Computed substitutions in a minibinder against a PCu(A)C copper chaperone

The most distinctive residue of this site is a histidine on a β-strand of the target, the copper chaperone PCu(A)C from Alphaproteobacteria. Proteins of this family help deliver copper to cytochrome c oxidase. Every structure and every outcome below was computed, not measured, so whether any of these designs truly binds is unknown.

Target sequence: MVSWFRRPKEAPPSTPAAVHGSLEMHKPWARSSSHRLPANVAGAFLLITNKGSADDRLVAASSPLAERVELHGIKVVGPDIDMRPLANGVVIQAGHTATLKPRGYHLLLQGVKAPLAKGSTLPVTLTFEKAGAVAVEFAVEEPGPIGEAILHEEHHRG

Starting binder, a minibinder of three helices: GMSEREIARILEQPVGAGRVSRRDLIAAYQEAERLLAEARRRDPSGRSRRTRLLERLLDNLIGRVVAEWALEQAEAERRRQ

Predicted structure:
Amino acid sequence: MVSWFRRPKEAPPSTPAAVHGSLEMHKPWARSSSHRLPANVAGAFLLITNKGSADDRLVAASSPLAERVELHGIKVVGPDIDMRPLANGVVIQAGHTATLKPRGYHLLLQGVKAPLAKGSTLPVTLTFEKAGAVAVEFAVEEPGPIGEAILHEEHHRG
Amino acid sequence: GMSEREIARILEQPVGAGRVSRRDLIAAYQEAERLLAEARRRDPSGRSRRTRLLERLLDNLIGRVVAEWALEQAEAERRRQ
């Protein structure tokens, strides 16, 4: 019965990495350190789904591996980048998913105490206004040799 | 406009070495956005290898901008103290 169900065009959400009350944390990951990126700064990203009936708000984050973790937003505006702390946090609307991603809202770790190695995990405690604190393990992923991949792709095609 | 090869070479420069300005990174980002828009018109599903590579390129360019900004903030903080 289950195996023959017709799936929606979009697949169901993956299994959450953590569940805390009505909140589900999906796909937590962080960018590994490299010689092309400073070792004392890191970005971390995830999806936060609110299965509850009331809005909640991500108001703070912390990690034992960093001096501080800020909630940040970034937006490219014409010839400039608007980067600023999110002093009012990130609203997690009831029945919706809030997205933290490189090109939007994200966690910015500063004063990272040791380089983040690919394949390790980065512990981050997320503090929600209503749900309280939850520890989440972020998978540390390598940025990869994007430059080489693009140069390789361009050469073969043209 | 800036070629994909030029964008890739910008990303390969070390952070904080002074060889790539914030303005250069923003220009590279804007060109990568244009290229992604073109790739999506050719592949509305968004599943092609090129579309996925361009999405990663944009993510890496933004990560680079954030890293440069964070270094600048840390240097400014030290000078105030």

The histidine is H72. In the starting model, W69 on the binder's helix 3 lay against it and against the target's M83 and L108. Around this nonpolar patch the target presented positive charge, from R31, R36 and R103, and a C-terminal helix bearing I146, I150 and E153. Helix 3 of the binder supplied most of the contacts, with helices 1 and 2 flanking it. This starting binder was the first current lead; each step below was compared with the lead at that point.

Step 1. The substitution was Y29→H, on helix 2. For the binder carrying it, the association with the target was predicted to be disfavored relative to the current lead, which was kept. Y29 had rested on the target's V76 and R103; H29 made only slight contact with V76 and none with R103. The smaller, more polar ring probably covered this surface less well. Contacts made by the binder's Q30, R49 and N60 were lost too.

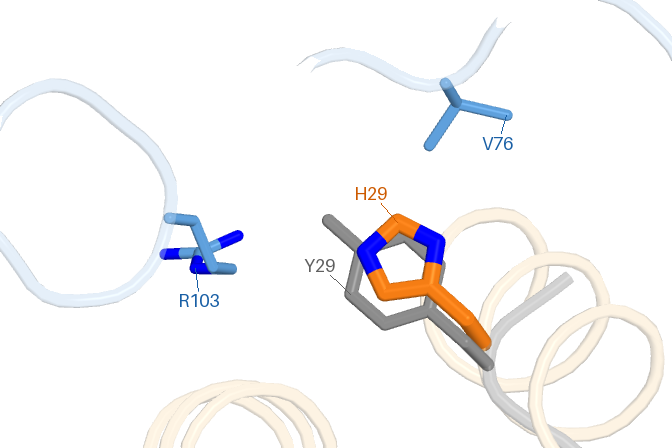
Close-up of Y29→H with the target's V76 and R103; the old side chain is gray, the new one orange and the target's residues blue. Each close-up shows one of several predicted models, with close polar atoms joined by dashes; a bond that most other predictions lack is treated as absent in the text.

Step 2. The substitution was I26→F, also on helix 2. With it, the binder was predicted to bind the target more loosely, and the lead did not change. I26 had touched the target's P79, D80 and I81. F26 kept the first two and gained V76 and G78, but lost I81, while Q30 lost its hydrogen bond to the backbone of G78. More contacts did not mean a better prediction here; the bulkier ring may have fitted the strand edge poorly.

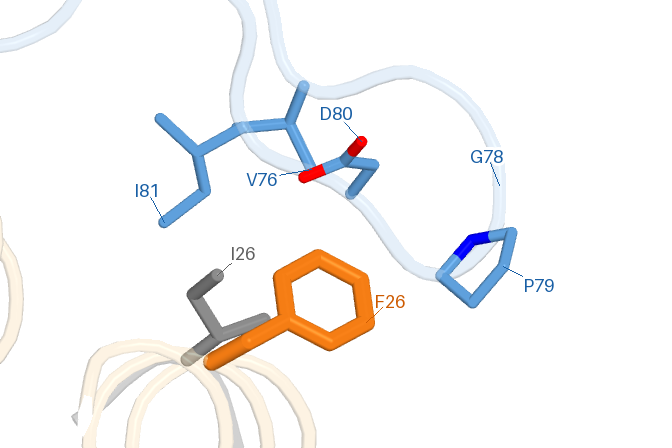
Close-up of I26→F with the target's V76, G78, P79, D80 and I81.

Step 3. The substitution was R56→Q, on helix 3. Computationally, the binder carrying it bound comparably to the current lead, which stayed in place. The side chain of R56 had hydrogen-bonded to the backbone of the target's P143 and lain against I146. Q56 held no lasting contact with the target. The arginine's contacts therefore seem to have contributed little, perhaps because they lay at the edge of the interface.

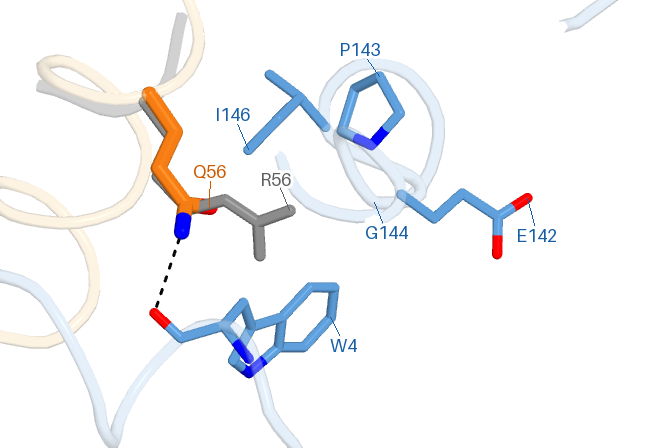
Close-up of R56→Q with the target's W4, E142, P143, G144 and I146.

Step 4. Two substitutions were made together, Q30→R on helix 2 and V66→Q on helix 3. For the binder carrying both, the association with the target was predicted to be disfavored relative to the current lead, so neither was carried forward. R30 only grazed the target's G78, where Q30 had hydrogen-bonded to the backbone. Q66 kept M83, exchanged L108 for H106 and hydrogen-bonded to that histidine. A polar group placed in a largely nonpolar patch may have cost more than the new bond returned, but the pair does not show which change did the harm.

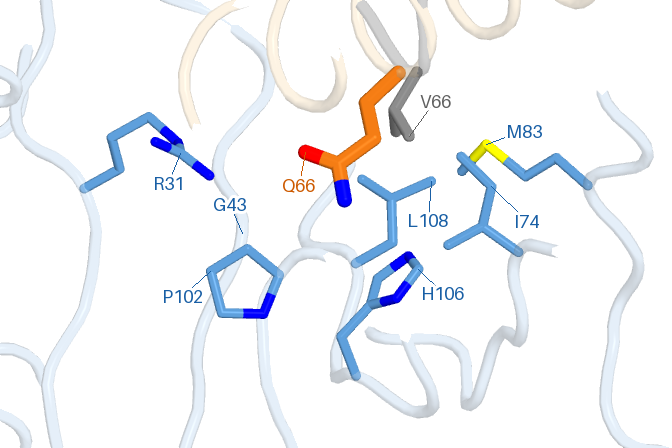
Close-up of V66→Q with the target's R31, G43, I74, M83, P102, H106 and L108.

Step 5. Two substitutions were made together, E4→W on helix 1 and V66→E on helix 3. The binder carrying them was predicted to bind the target just like the current lead, which was retained. W4 lay firmly against the target's I150 and E154, which E4 had only brushed. E66 gave up M83, kept L108, and hydrogen-bonded to H72 and H106. Gains at one position may have offset losses at the other, but the pair leaves that open.

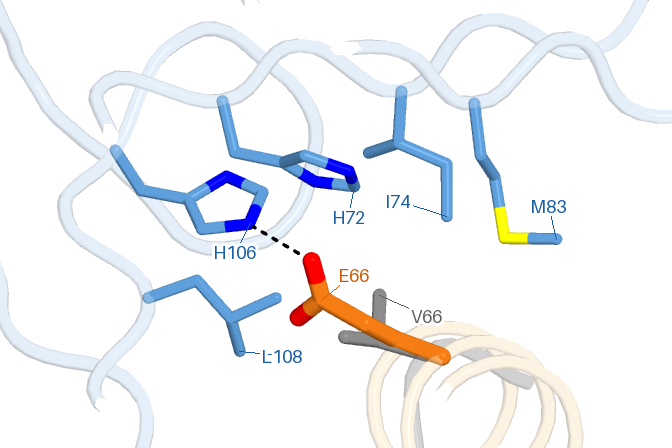
Close-up of V66→E with the target's H72, I74, M83, H106 and L108.

Step 6. Two substitutions were made together, L35→Y on helix 2 and N60→E on helix 3. Computationally, the binder carrying both bound favorably compared with the current lead, and it became the new lead. Neither L35 nor Y35 had a steady contact with the target. N60 had hydrogen-bonded to the target's R31; E60 formed a salt bridge with it and also met P143 and I146. The negative charge opposite an arginine is a likely source of the gain, though the pair does not isolate it.

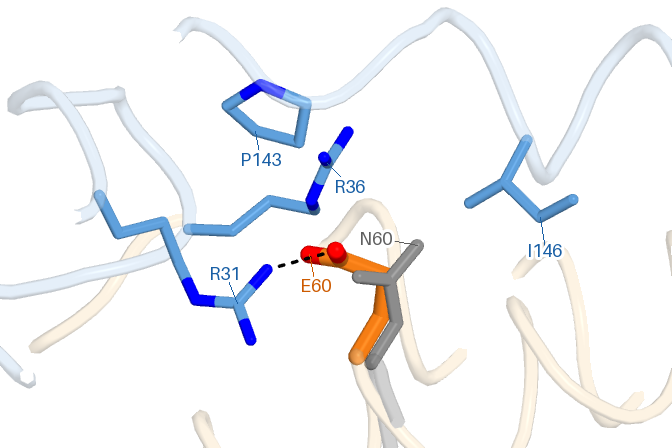
Close-up of N60→E with the target's R31, R36, P143 and I146.

Step 7. Two substitutions were made together, R50→Y and L58→Y, both on helix 3. For the binder carrying them, the association with the target was predicted to be strongly disfavored relative to the current lead, which was kept. R50 had sat near the like-charged R157 of the target; Y50 touched R157 and E153 instead. Residue 58 stayed against R103 either way. The local contacts do not explain so large a loss, although Y29 lost R103 and both V15 and R64 lost hydrogen bonds.

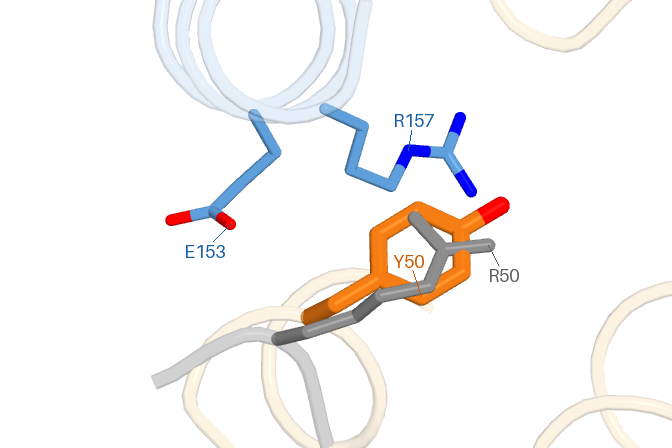
Close-up of R50→Y with the target's E153 and R157.

Step 8. Two substitutions were made together, R50→L and E60→D, both on helix 3. The binder carrying them was predicted to bind the target more loosely, and the lead stood. L50 touched the target's E153 and R157. D60 kept the salt bridge with R31 but lost P143 and I146, plausibly because aspartate is shorter than glutamate. The binder's E12 also lost its salt bridge with R36. The two changes cannot be separated.

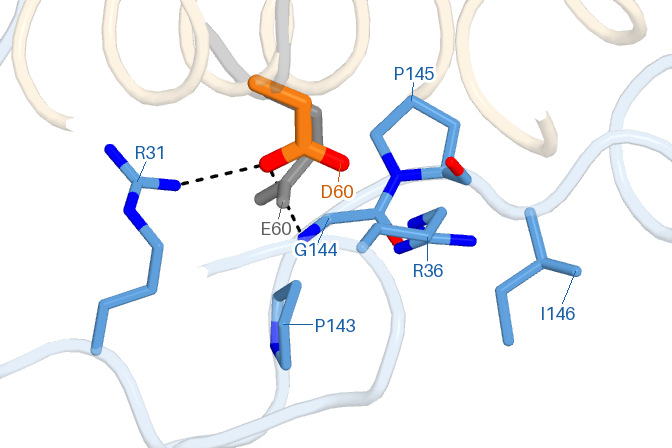
Close-up of E60→D with the target's R31, R36, P143, G144, P145 and I146.

Step 9. The substitution was V66→L, on helix 3. Computationally, the binder carrying it bound unfavorably compared with the current lead, which was retained. In this lead V66 touched the target's I74 and L108; L66 kept L108 but traded I74 for H106. Hydrogen bonds from V15 and R64 disappeared, as did the contact between I62 and P102. The larger side chain may have disturbed the packing, though size alone is an unsure reason, since the longer E66 came out level alongside E4→W.

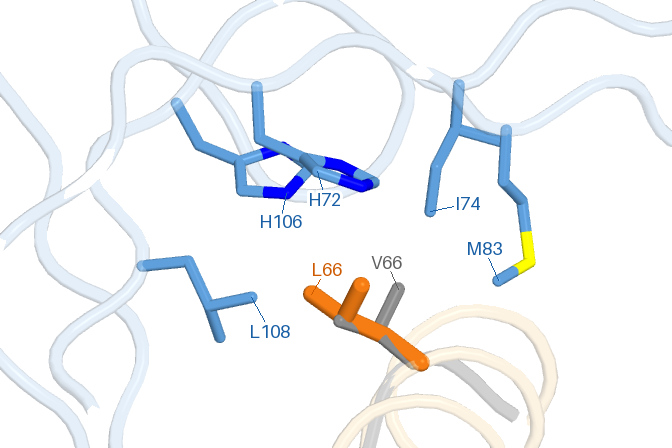
Close-up of V66→L with the target's H72, I74, M83, H106 and L108.

Step 10. Two substitutions were made together, D59→E and E60→M, neighbors on helix 3. For the binder carrying both, the association with the target was predicted to be strongly disfavored relative to the current lead, which did not change. D59 had touched the target's P102 and paired with R103; E59 kept only P102. E60 had paired with R31; M60 lay against R36 and I146 with no charge to offer. Losing two salt bridges to arginines fits the size of the drop, without dividing the blame.

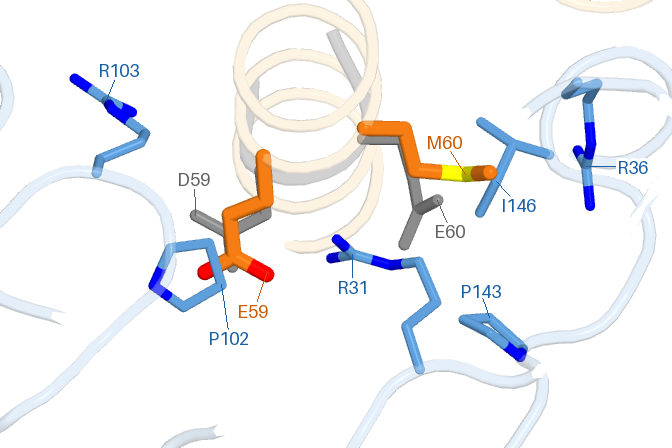
Close-up of E60→M and D59→E with the target's R31, R36, P102, R103, P143 and I146.

Step 11. The substitution was E60→Y, on helix 3. With this single change the binder was predicted to bind the target far more loosely, and the lead was kept. E60's salt bridge with the target's R31 and its contacts with P143 and I146 all vanished, and Y60 found no steady replacement. E12 and V15 also lost contacts with the target's H35 and R36 region. The missing negative charge is the likeliest reason.

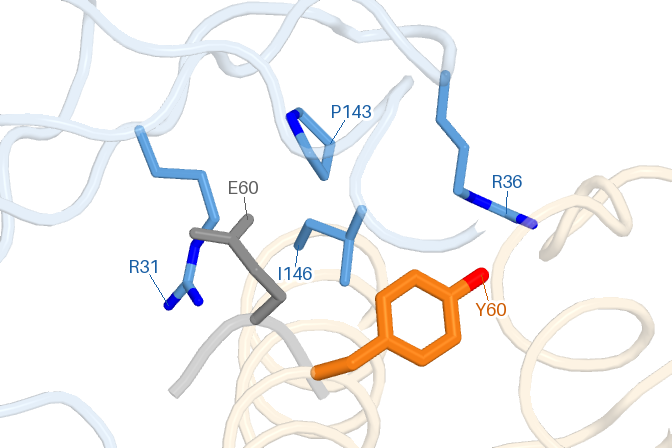
Close-up of E60→Y with the target's R31, R36, P143 and I146.

Step 12. The substitution was R64→Y, on helix 3. Computationally, the binder carrying it bound comparably to the current lead, which remained. The side chain of R64 had hydrogen-bonded to the backbone of the target's R36. Y64 instead lay against R36 and L37. Contact by a broad aromatic ring probably made up for the lost hydrogen bond.

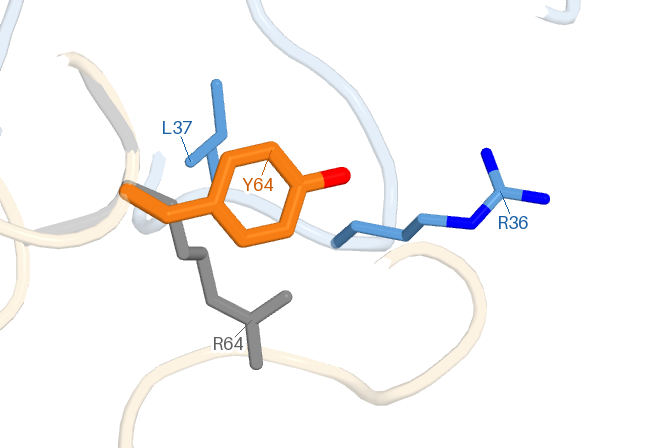
Close-up of R64→Y with the target's R36 and L37.

Step 13. The substitution was V65→I, on helix 3. For the binder carrying it, the association with the target was predicted to be on par with the current lead, which stayed as it was. V65 had touched the target's M83; I65 touched I81, while I62 gave up I81 and V66 gave up I74. One nonpolar side chain replaced a similar one, so little net change is unsurprising.

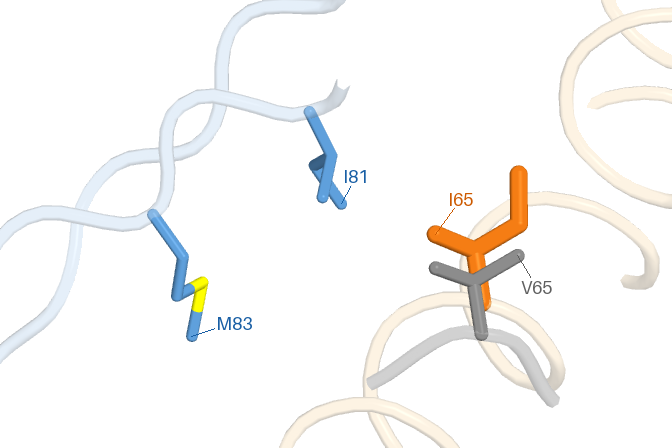
Close-up of V65→I with the target's I81 and M83.

Step 14. The substitution was Q30→R, on helix 2, this time alone. The binder carrying it was predicted to bind the target more tightly, and it became the new lead. Q30 had touched the target's P79 and hydrogen-bonded to its backbone. R30 hydrogen-bonded to the backbone of G78 and lay against V76, perhaps helped by its greater length. In step 4 the same arginine had barely met G78, but that binder also carried V66→Q and lacked the changes of step 6.

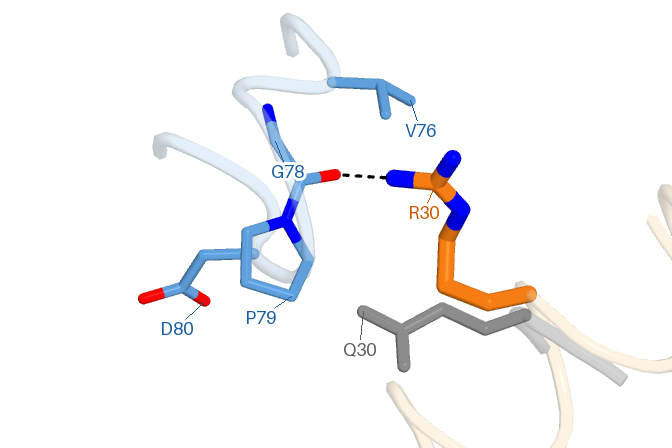
Close-up of Q30→R with the target's V76, G78, P79 and D80.

Step 15. The substitution was D59→L, on helix 3. Computationally, the binder carrying it bound far less favorably than the current lead, which was kept. D59 had paired with the target's R103, touched P102 and hydrogen-bonded to R31 through its own backbone. With L59 the modelling settled on no trustworthy placement, so its new contacts cannot be read. Removing the negative charge facing R103 is the probable cause.

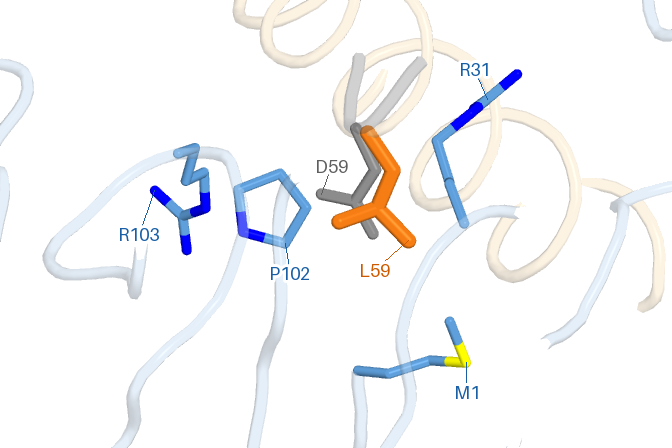
Close-up of D59→L with the target's M1, R31, P102 and R103.

Step 16. The substitution was L53→P, on helix 3. For the binder carrying it, the association with the target was predicted to be disfavored relative to the current lead, which again stood. L53 had touched the target's A149 and E153; P53 kept only A149. A8 lost G147 and L151, and R49 lost its salt bridge with E153. Proline usually disrupts a helix, which may explain losses beyond the substituted position.

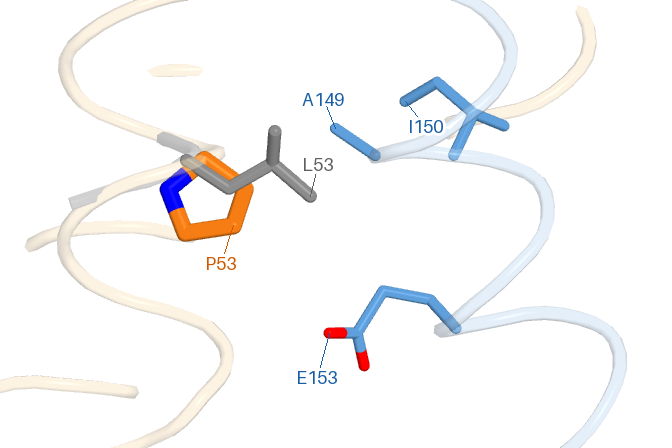
Close-up of L53→P with the target's A149, I150 and E153.

The best design overall was therefore the lead from step 14, which carries L35→Y, N60→E and Q30→R. It was predicted to bind far better than the starting binder, with a confidently modelled interface.

Final binder: GMSEREIARILEQPVGAGRVSRRDLIAAYREAERYLAEARRRDPSGRSRRTRLLERLLDELIGRVVAEWALEQAEAERRRQ

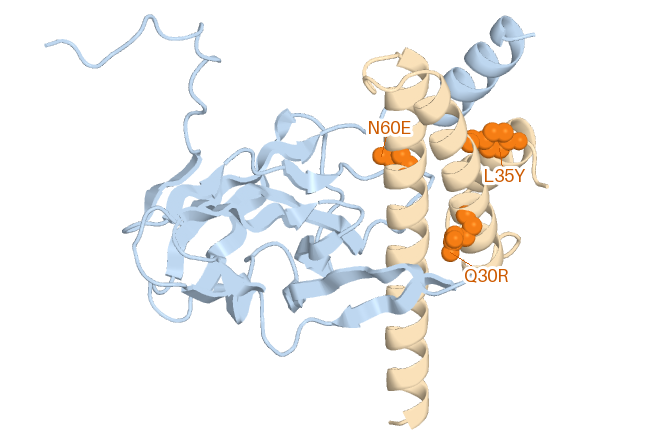
The whole final complex, target pale blue and binder pale orange, with the side chains that differ from the start as orange spheres.

What the predictions favor for this target is, first, negative charge facing its arginines. Position 60 suits glutamate, which in the final model pairs with the target's R31 and R36. Tyrosine there was heavily penalized on its own; aspartate and methionine also fared worse, but only in company with other changes. Position 59 suits aspartate, opposite R103. Leucine there failed badly alone, and glutamate did so only beside E60→M.

Second, they favor nonpolar side chains that fit the surface around them. Isoleucine at 26 was preferred to phenylalanine, and tyrosine at 29 to histidine. Valine at 66 was preferred to leucine, while the polar choices there were tested only in pairs, with mixed results. W69, against H72, M83 and L108, was never varied, so its importance is inferred from contacts alone. Position 53 wants leucine rather than proline, in keeping with an intact helix 3.

Third, a long side chain able to hydrogen-bond is favored at position 30, where arginine reaches the backbone of G78, at least in the later lead. Positions 56, 64 and 65 tolerated the single changes tried and offer room for other aims. Replacing R50 to relieve its closeness to R157 brought no visible benefit, though both attempts were paired with other changes. The main things to avoid are losing the acids at 59 and 60, breaking helix 3, and judging a substitution by its number of contacts alone.